Remodelling a minibinder against a nuclear transport factor 2 family protein

The binder covered a largely polar surface of strands, loops and a helix edge, where arginines and histidines lie beside a few hydrophobic side chains. This surface belongs to a nuclear transport factor 2 family protein from Ferrovibrio sp. All structures and binding calls were computed, and none was checked by experiment.

Target sequence: MSPENAMHAEWECVKVLTHFFNSLDDRRFADLASCMTETGVWVRQGKPLEGRSAILSALAERSSTVSTRHLISNPEVKFRDEVAEVAAVVTIFHHDDGNGTQPAPIAPPRAILRFTAVMTSSGANWQIRQLKSDRLFGH

Starting binder, 65 residues: QPLTEEELIKMLFENEDDQDALRDLLNFERHRKGGGEAAAEAILAELRAMTAEERERFIQKHSPT

The predicted pose of the binder on its target:
Amino acid sequence: MSPENAMHAEWECVKVLTHFFNSLDDRRFADLASCMTETGVWVRQGKPLEGRSAILSALAERSSTVSTRHLISNPEVKFRDEVAEVAAVVTIFHHDDGNGTQPAPIAPPRAILRFTAVMTSSGANWQIRQLKSDRLFGH
Amino acid sequence: QPLTEEELIKMLFENEDDQDALRDLLNFERHRKGGGEAAAEAILAELRAMTAEERERFIQKHSPT
């Protein structure tokens, strides 16, 4: 892969991960699902959500009044056999008082996780085939 | 003799990922503005009143993502 194509592909991969979390935070769950391959797996809190339908079903359980923000930091991208391995630190802010209060009050992060994604290219588009996370700060 | 919190967590969930999720949730509730020990204790009391299926749904619903 040429240096120019690699740089463009790297940027596209980070953009897909960013779009995934923006869609989650904005409750645009169809857009989130489109970031995944059809059979892609999101291991969410230890539970494998296999395919877009499982992901959408799980997200339908999210509180309608929760406010979240997923801040992506320190992305790293490695290319291997047409697959991109993407890692990032994600800081998650969370508020839910049942009232949909905006702006959400300032509070410490709900979690700081390390996300890792395996992405595949189909045509000009990158999609997430596997997404998982590990807790960096917790109990 | 009352259970320790760790014993209660292991009673409430067999799955280690769910146990870790509960530990994380309790820690968050203890330290958030408007939270504290009473908030964490209320979550534990609520979970004790649930069935295993209800507990699984609860902990997944409270995912940070």
């Amino acid at each position: 892969m040429s240096p120019e194509n690699a740089m463009h592909a790297e940027w596209e991969c980070v953009k897909v991960l960013t779009h995934f979390f923006n869609s989650l935070d904005d409750r645009r769950f169809a857009d989130l699902a489109s970031c995944m391959t059809e059979t892609g797996v999101w291991v969410r809190q230890g539970k494998p959500l296999e395919g877009r339908s499982a992901i959408l079903s799980a997200l339908a359980e999210r509180s309608s009044t929760v406010s979240t923000r997923h801040l992506i930091s320190n992305p790293e991208v490695k290319f291997r056999d047409e697959v991109a391995e993407v890692a990032a630190v994600v800081t998650i802010f969370h508020h839910d008082d049942g009232n949909g209060t905006q702006p959400a009050p300032i509070a410490p992060p709900r979690a700081i996780l390390r996300f890792t994604a395996v992405m595949t290219s189909s045509g000009a588009n990158w999609q997430i085939r596997q997404l998982k996370s590990d807790r960096l700060f917790g109990h | 003799q009352p259970l320790t919190e760790e014993e209660l967590i292991k009673m409430l969930f067999e799955n280690e990922d769910d146990q870790d999720a509960l530990r994380d949730l309790l820690n968050f509730e203890r330290h958030r503005k408007g939270g504290g020990e009473a908030a964490a204790e209320a979550i534990l009391a609520e979970l004790r009143a649930m069935t295993a299926e209800e507990r699984e749904r609860f902990i997944q619903k409270h995912s940070p993502t």

The binder made contact through helix 2, helix 4 and its C-terminal tail. Each mutant was built on the current lead, initially the starting design.

For S63A/T65F, predicted binding was unchanged relative to the current lead. In the tail, Ala63 made a backbone hydrogen bond to target Arg62, and Phe65 traded threonine's packing on target Trp42 for a patch including Ile92, Leu113 and Phe115. Binder Asp24 lost its salt bridge to target Arg110, possibly offsetting the added burial.

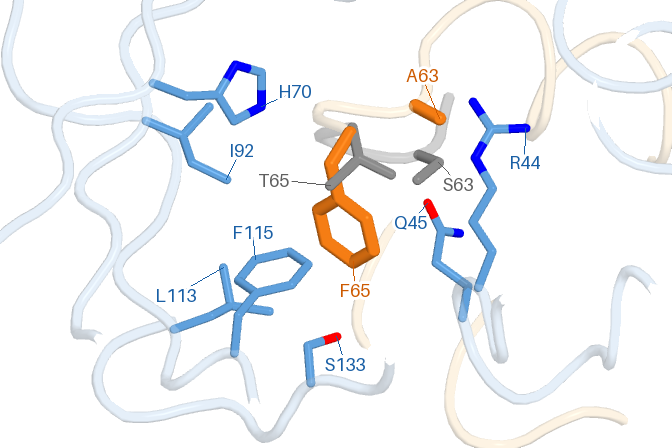
S63A/T65F beside target Arg44, Ile92, Leu113 and Phe115, with old side chains gray, new ones orange and target residues blue. Each close-up shows one of several predicted models, with close polar atoms joined by dashes; a bond that most other predictions lack is treated as absent in the text.

D24K/K61Q was predicted to weaken binding greatly. Asp24 on helix 2 had paired with target Arg110 and Arg135, while Lys61 on helix 4 only grazed target Glu61. No reliable pose emerged, plausibly because Lys24 brought positive charge to the arginines.

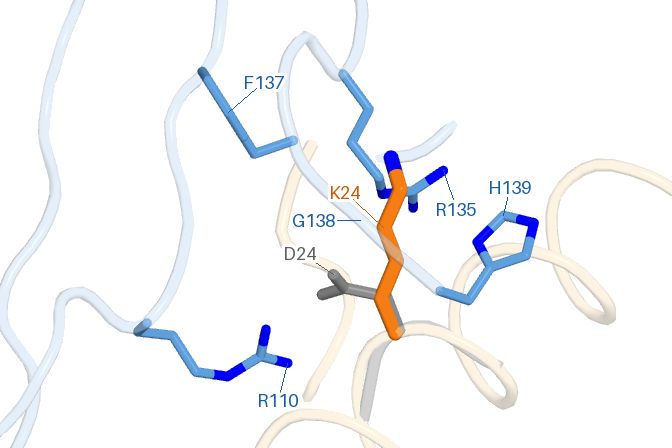
D24K overlaid on the lead's pose, near target Arg110 and Arg135.

The D24Y/H62V mutant was dropped, with far worse predicted binding. It could not be placed confidently. Binder His62 had hardly touched target Arg110, making the loss of Asp24's charge the likelier cause.

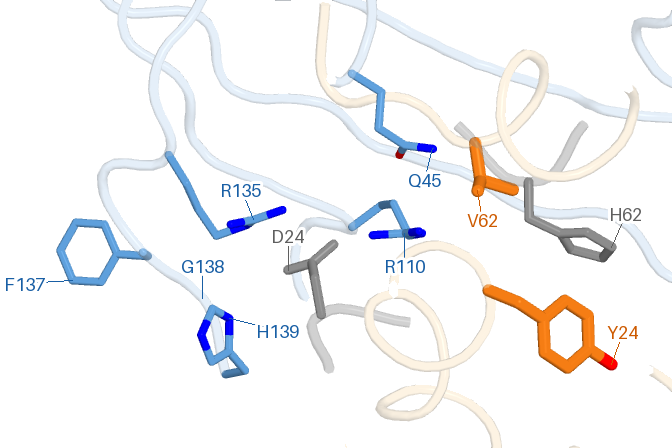
D24Y/H62V overlaid on the lead's pose, near target Gln45, Arg110 and Arg135.

For D20S/R57M, the computed binding call was unchanged. Ser20 on helix 2 rested against target Arg135, which aspartate had only brushed, while Met57 on helix 4 gave up a salt bridge to target Glu61. That bridge appeared dispensable here.

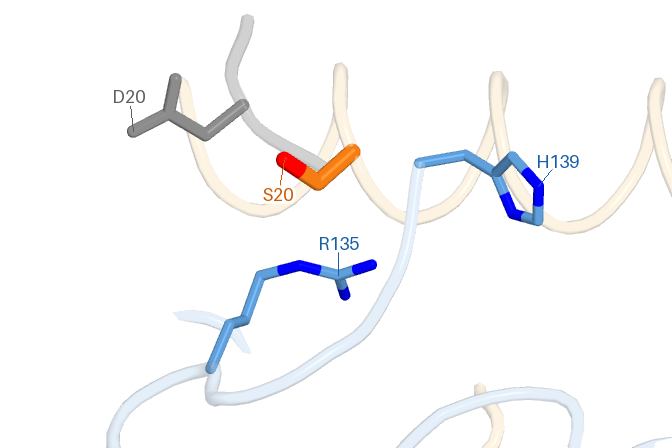
D20S beside target Arg135 and His139.

A21F/D24V sharply weakened predicted binding. Binder Ala21 had sat against target Gln45, where phenylalanine might crowd, and Val24 could not pair with the target's arginines. Without a dependable pose, both explanations remained inferences.

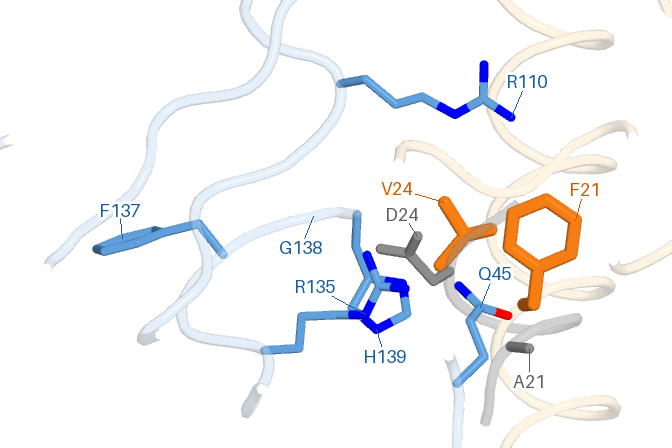
A21F/D24V beside target Gln45, Arg110 and Arg135.

The D24Y/I59S mutant was discarded, being predicted to bind far worse. It again removed the binder's acid and also shrank Ile59 on helix 4, whose backbone had hydrogen bonded to target Gln45. The complex was too uncertain to interpret.

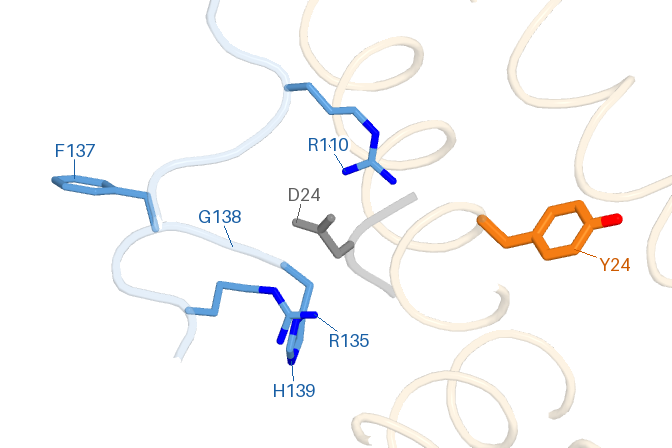
D24Y overlaid on the lead's pose, near target Arg110, Arg135 and His139.

For D17Q/K61N, predicted binding was weakened relative to the current lead. Asp17 on helix 2 had lain against target Gly46, and binder Lys61 had made only slight contact. No trustworthy pose showed which replacement mattered.

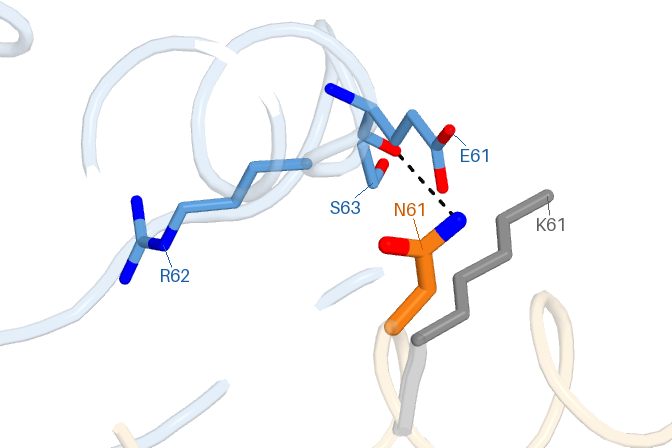
K61N beside target Glu61, Arg62 and Ser63.

R23H/I59H greatly weakened modelled binding and left the pose unresolved. Binder Arg23 had merely skimmed target His139. A polar ring replacing Ile59 may have unsettled helix 4 beside target Gln45.

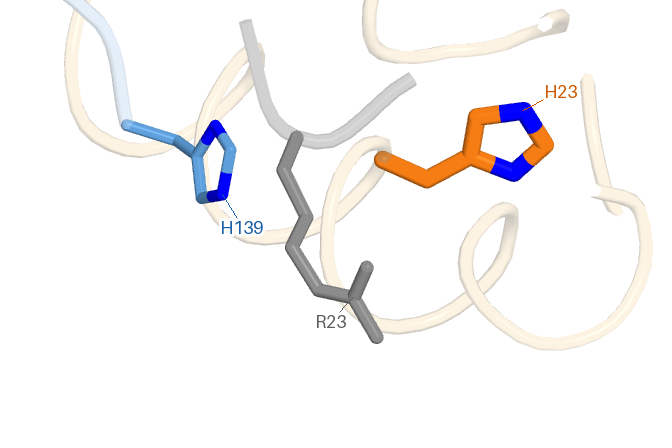
R23H overlaid on the lead's pose, near target His139.

The L25H/I59D mutant was dropped, with much poorer predicted binding. Leu25 on helix 2 had scarcely reached target Arg110. No firm pose emerged, as with the other polar replacements of binder Ile59, suggesting a need for hydrophobicity there, although none was tested alone.

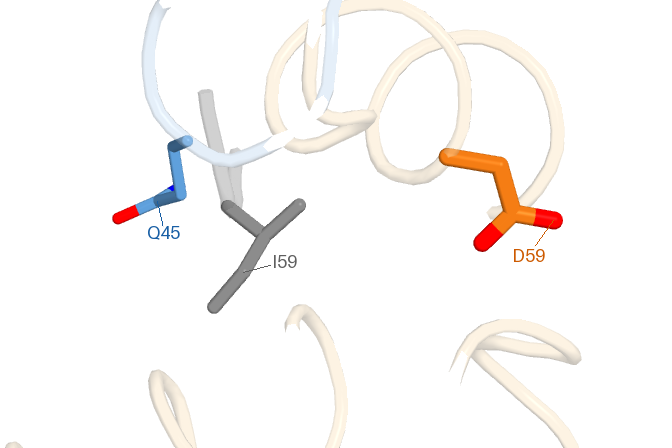
I59D overlaid on the lead's pose, near target Gln45.

For F28I/I59F, predicted binding stayed about level. The pose shifted: binder Phe28 had leaned on target Arg110, whereas Ile28 met the target loop from Asp96 to Gly98. Binder Phe59 lost the backbone bond to target Gln45, so hydrophobic character may have mattered more than that bond.

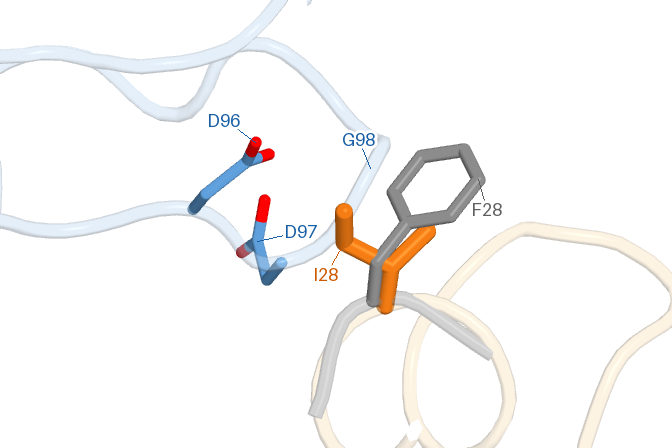
F28I near target Asp96, Asp97 and Gly98, with the old binder overlaid on the new pose.

R23N/L25T had essentially no effect on predicted binding. Binder Asn23 made no lasting contact, and Thr25 stayed as marginal to target Arg110 as leucine had been. Neither position had contributed much, which may explain the tolerance. The starting design remained the current lead.

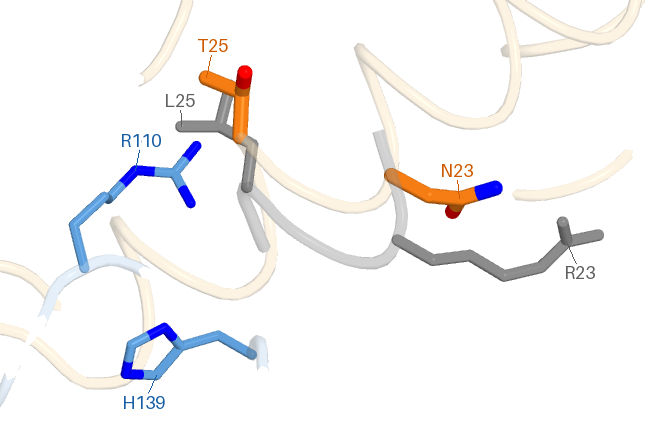
R23N/L25T beside target Arg110 and His139.

The D17N/D24P mutant was rejected, with far worse computed binding. No credible pose was found. Both replacements removed negative charge, including the partner of target Arg110 and Arg135, and proline probably also distorted helix 2.

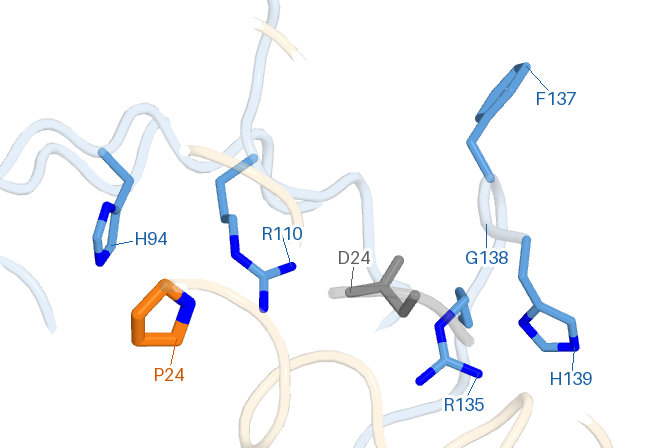
D24P overlaid on the lead's pose, near target His94, Arg110 and Arg135.

For I59M/Q60L, predicted binding improved, and this became the current lead. Binder Met59 only brushed target Gln45, while Leu60 packed against target Glu61 instead of glutamine's partner, Lys47. That lysine now formed a salt bridge with binder Asp18, although binder Asp24 lost its bridge to target Arg110. Leucine may have suited the aliphatic stem of the glutamate while freeing the lysine, but the two replacements were not separated.

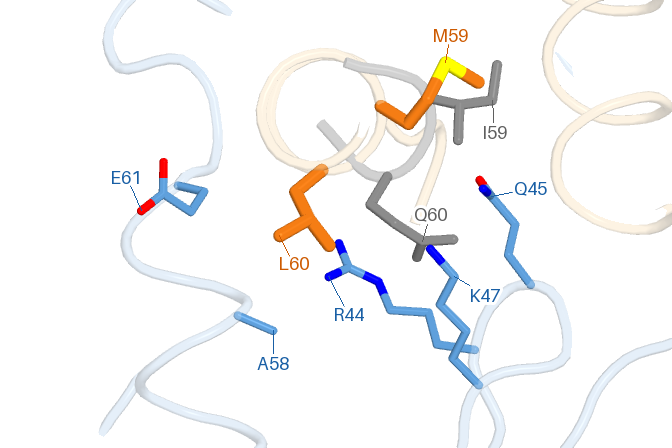
I59M/Q60L beside target Gln45, Lys47 and Glu61.

F28Y/R57K improved predicted binding and was carried forward. Where binder Phe28 had met target Arg110, Tyr28 lay against target His94 and His95 and hydrogen bonded to His95 and the Asp96 backbone. Binder Lys57 lost arginine's salt bridge to target Glu61. A hydroxyl suited to this polar edge could explain the gain, though only the pair was tested.

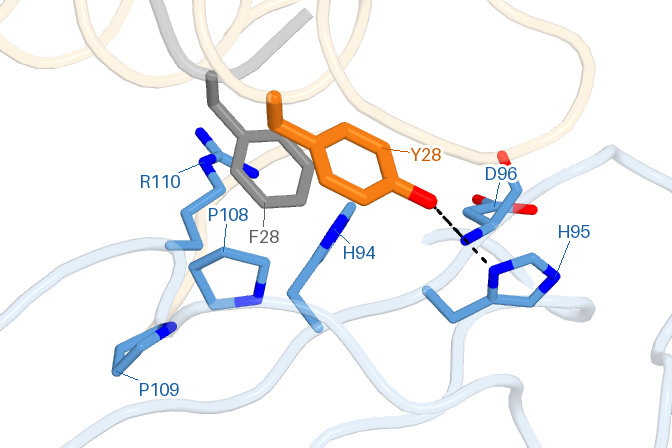
F28Y beside target His94, His95, Asp96 and Arg110.

The D20N/L25R mutant was dropped, being predicted to bind worse. In the current lead, Asp20 had a salt bridge with target Arg135, which neutral asparagine lost. Binder Arg25 touched target Arg110 as leucine had, but brought like charges together. Both replacements probably suited this basic patch less well.

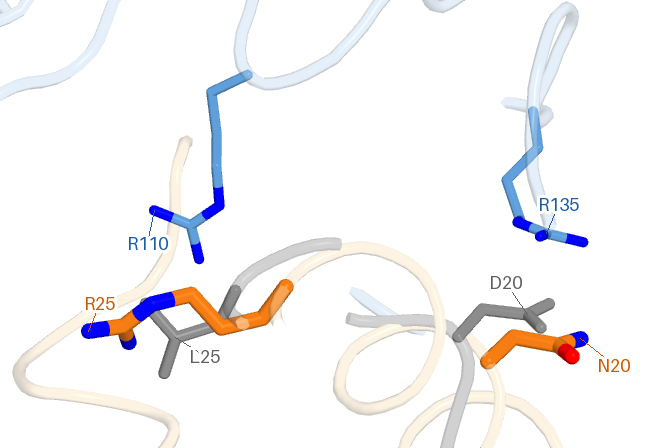
D20N/L25R beside target Arg110 and Arg135.

For D20Y/S63Y, predicted binding was greatly weakened relative to the current lead. Binder Tyr20 kept contact with target Arg135 but lost the salt bridge. In the tail, Tyr63 abandoned serine's hydrogen bonds to target Arg44 and Arg62 and moved to His94 and Arg110. Aromatic packing apparently could not replace those polar links.

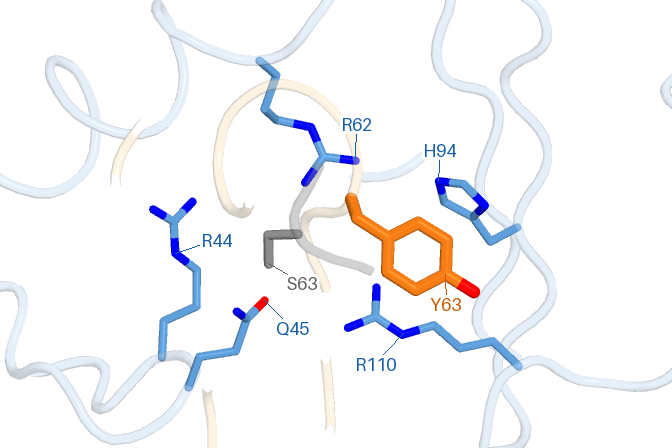
S63Y with target Arg44, Arg62, His94 and Arg110.

L25Q/R32F improved modelled binding and became the current lead. On helix 2, Gln25 replaced leucine's packing with a hydrogen bond to target Arg110. Phe32 settled on target Pro108, whereas arginine had only grazed Asp97. A neutral amide can accept a bond from arginine, and aromatic rings stack well on proline, so either could have helped.

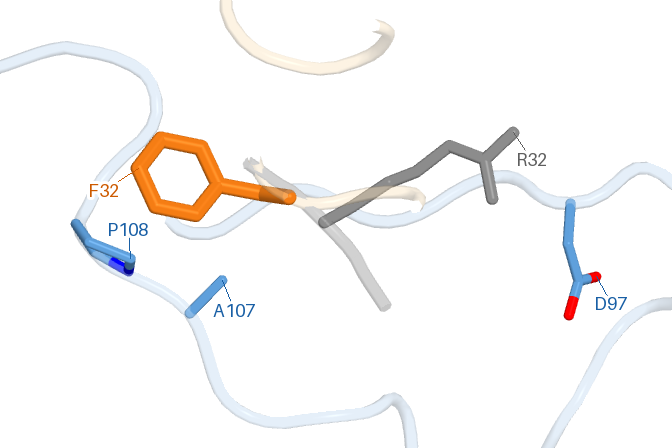
R32F beside target Asp97, Ala107 and Pro108.

The D24E/Q25L mutant was set aside, with far worse predicted binding. Binder Glu24 kept the salt bridge to target Arg135 but lost aspartate's packing and hydrogen bond at target His139. Binder Leu25 lost the bond to target Arg110, and binder Asp20 also left Arg135. The longer acid may have fitted poorly, but Q25L could equally have been responsible.

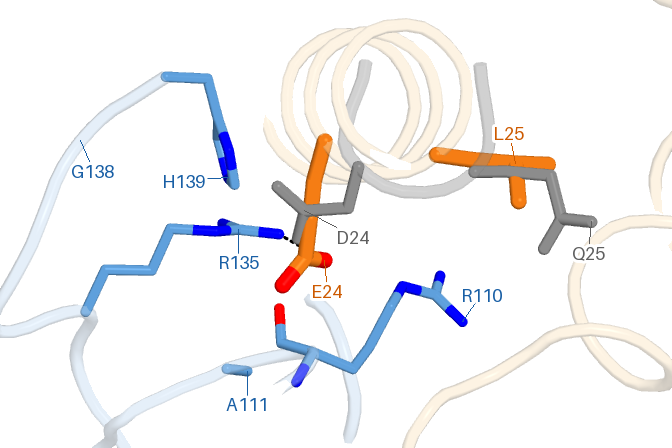
D24E/Q25L beside target Arg110, Arg135 and His139.

For Q25L/M59I, the computed binding call was much weaker. Binder Leu25 again forfeited the bond to target Arg110, and binder Asn27 lost its bond to the target's His139 backbone. Ile59, like methionine, hardly touched the target. The shared Q25L suggested that glutamine mattered, but both restored residues had served in earlier leads, and the contacts did not fully explain so large a drop.

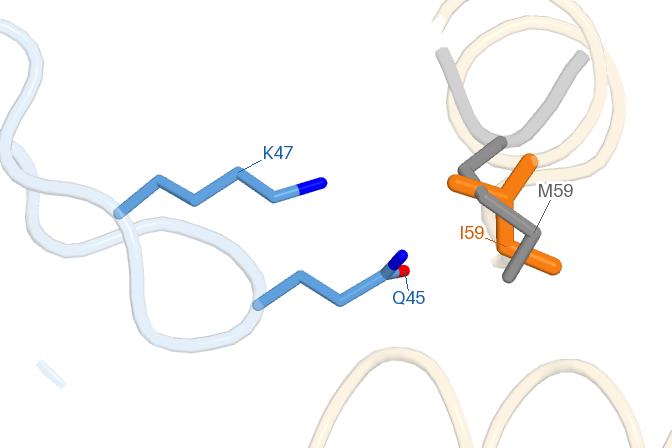
M59I beside target Gln45 and Lys47.

The best design overall carried L25Q/F28Y/R32F/R57K/I59M/Q60L. Its interface was modelled confidently, and it was predicted to bind far better than the start.

Final binder: QPLTEEELIKMLFENEDDQDALRDQLNYERHFKGGGEAAAEAILAELRAMTAEEREKFMLKHSPT

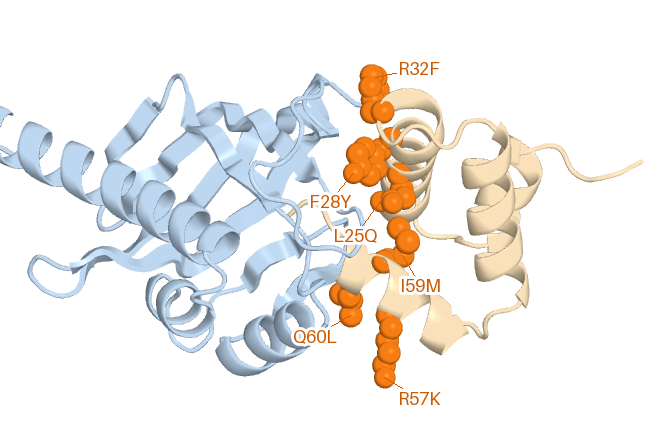
The final complex, with the target pale blue, the binder pale orange and side chains differing from the start as orange spheres.

Taken together, the predictions favored acids and neutral hydrogen bonding groups along helix 2. Binder Asp20 and Asp24 engaged target Arg135 and His139, binder Gln25 bonded to target Arg110, and binder Asp17 and Asp18 held the target stretch from Gln45 to Lys47. Further along, they favored aromatics, with Tyr28 at target His95 and Asp96, and Phe32 on target Pro108. On helix 4 they favored a hydrophobic residue at 59 and leucine at 60 against target Glu61, followed by a small tail residue at 63 near target Arg44 and Arg62.

With the caution that replacements always came in pairs, the predictions argued against replacing binder Asp24, removing the charge at 20 once it was paired, or returning Gln25 to leucine. They also disfavored positive charge facing the target's arginines, polar side chains at 59 and a bulky ring at 63.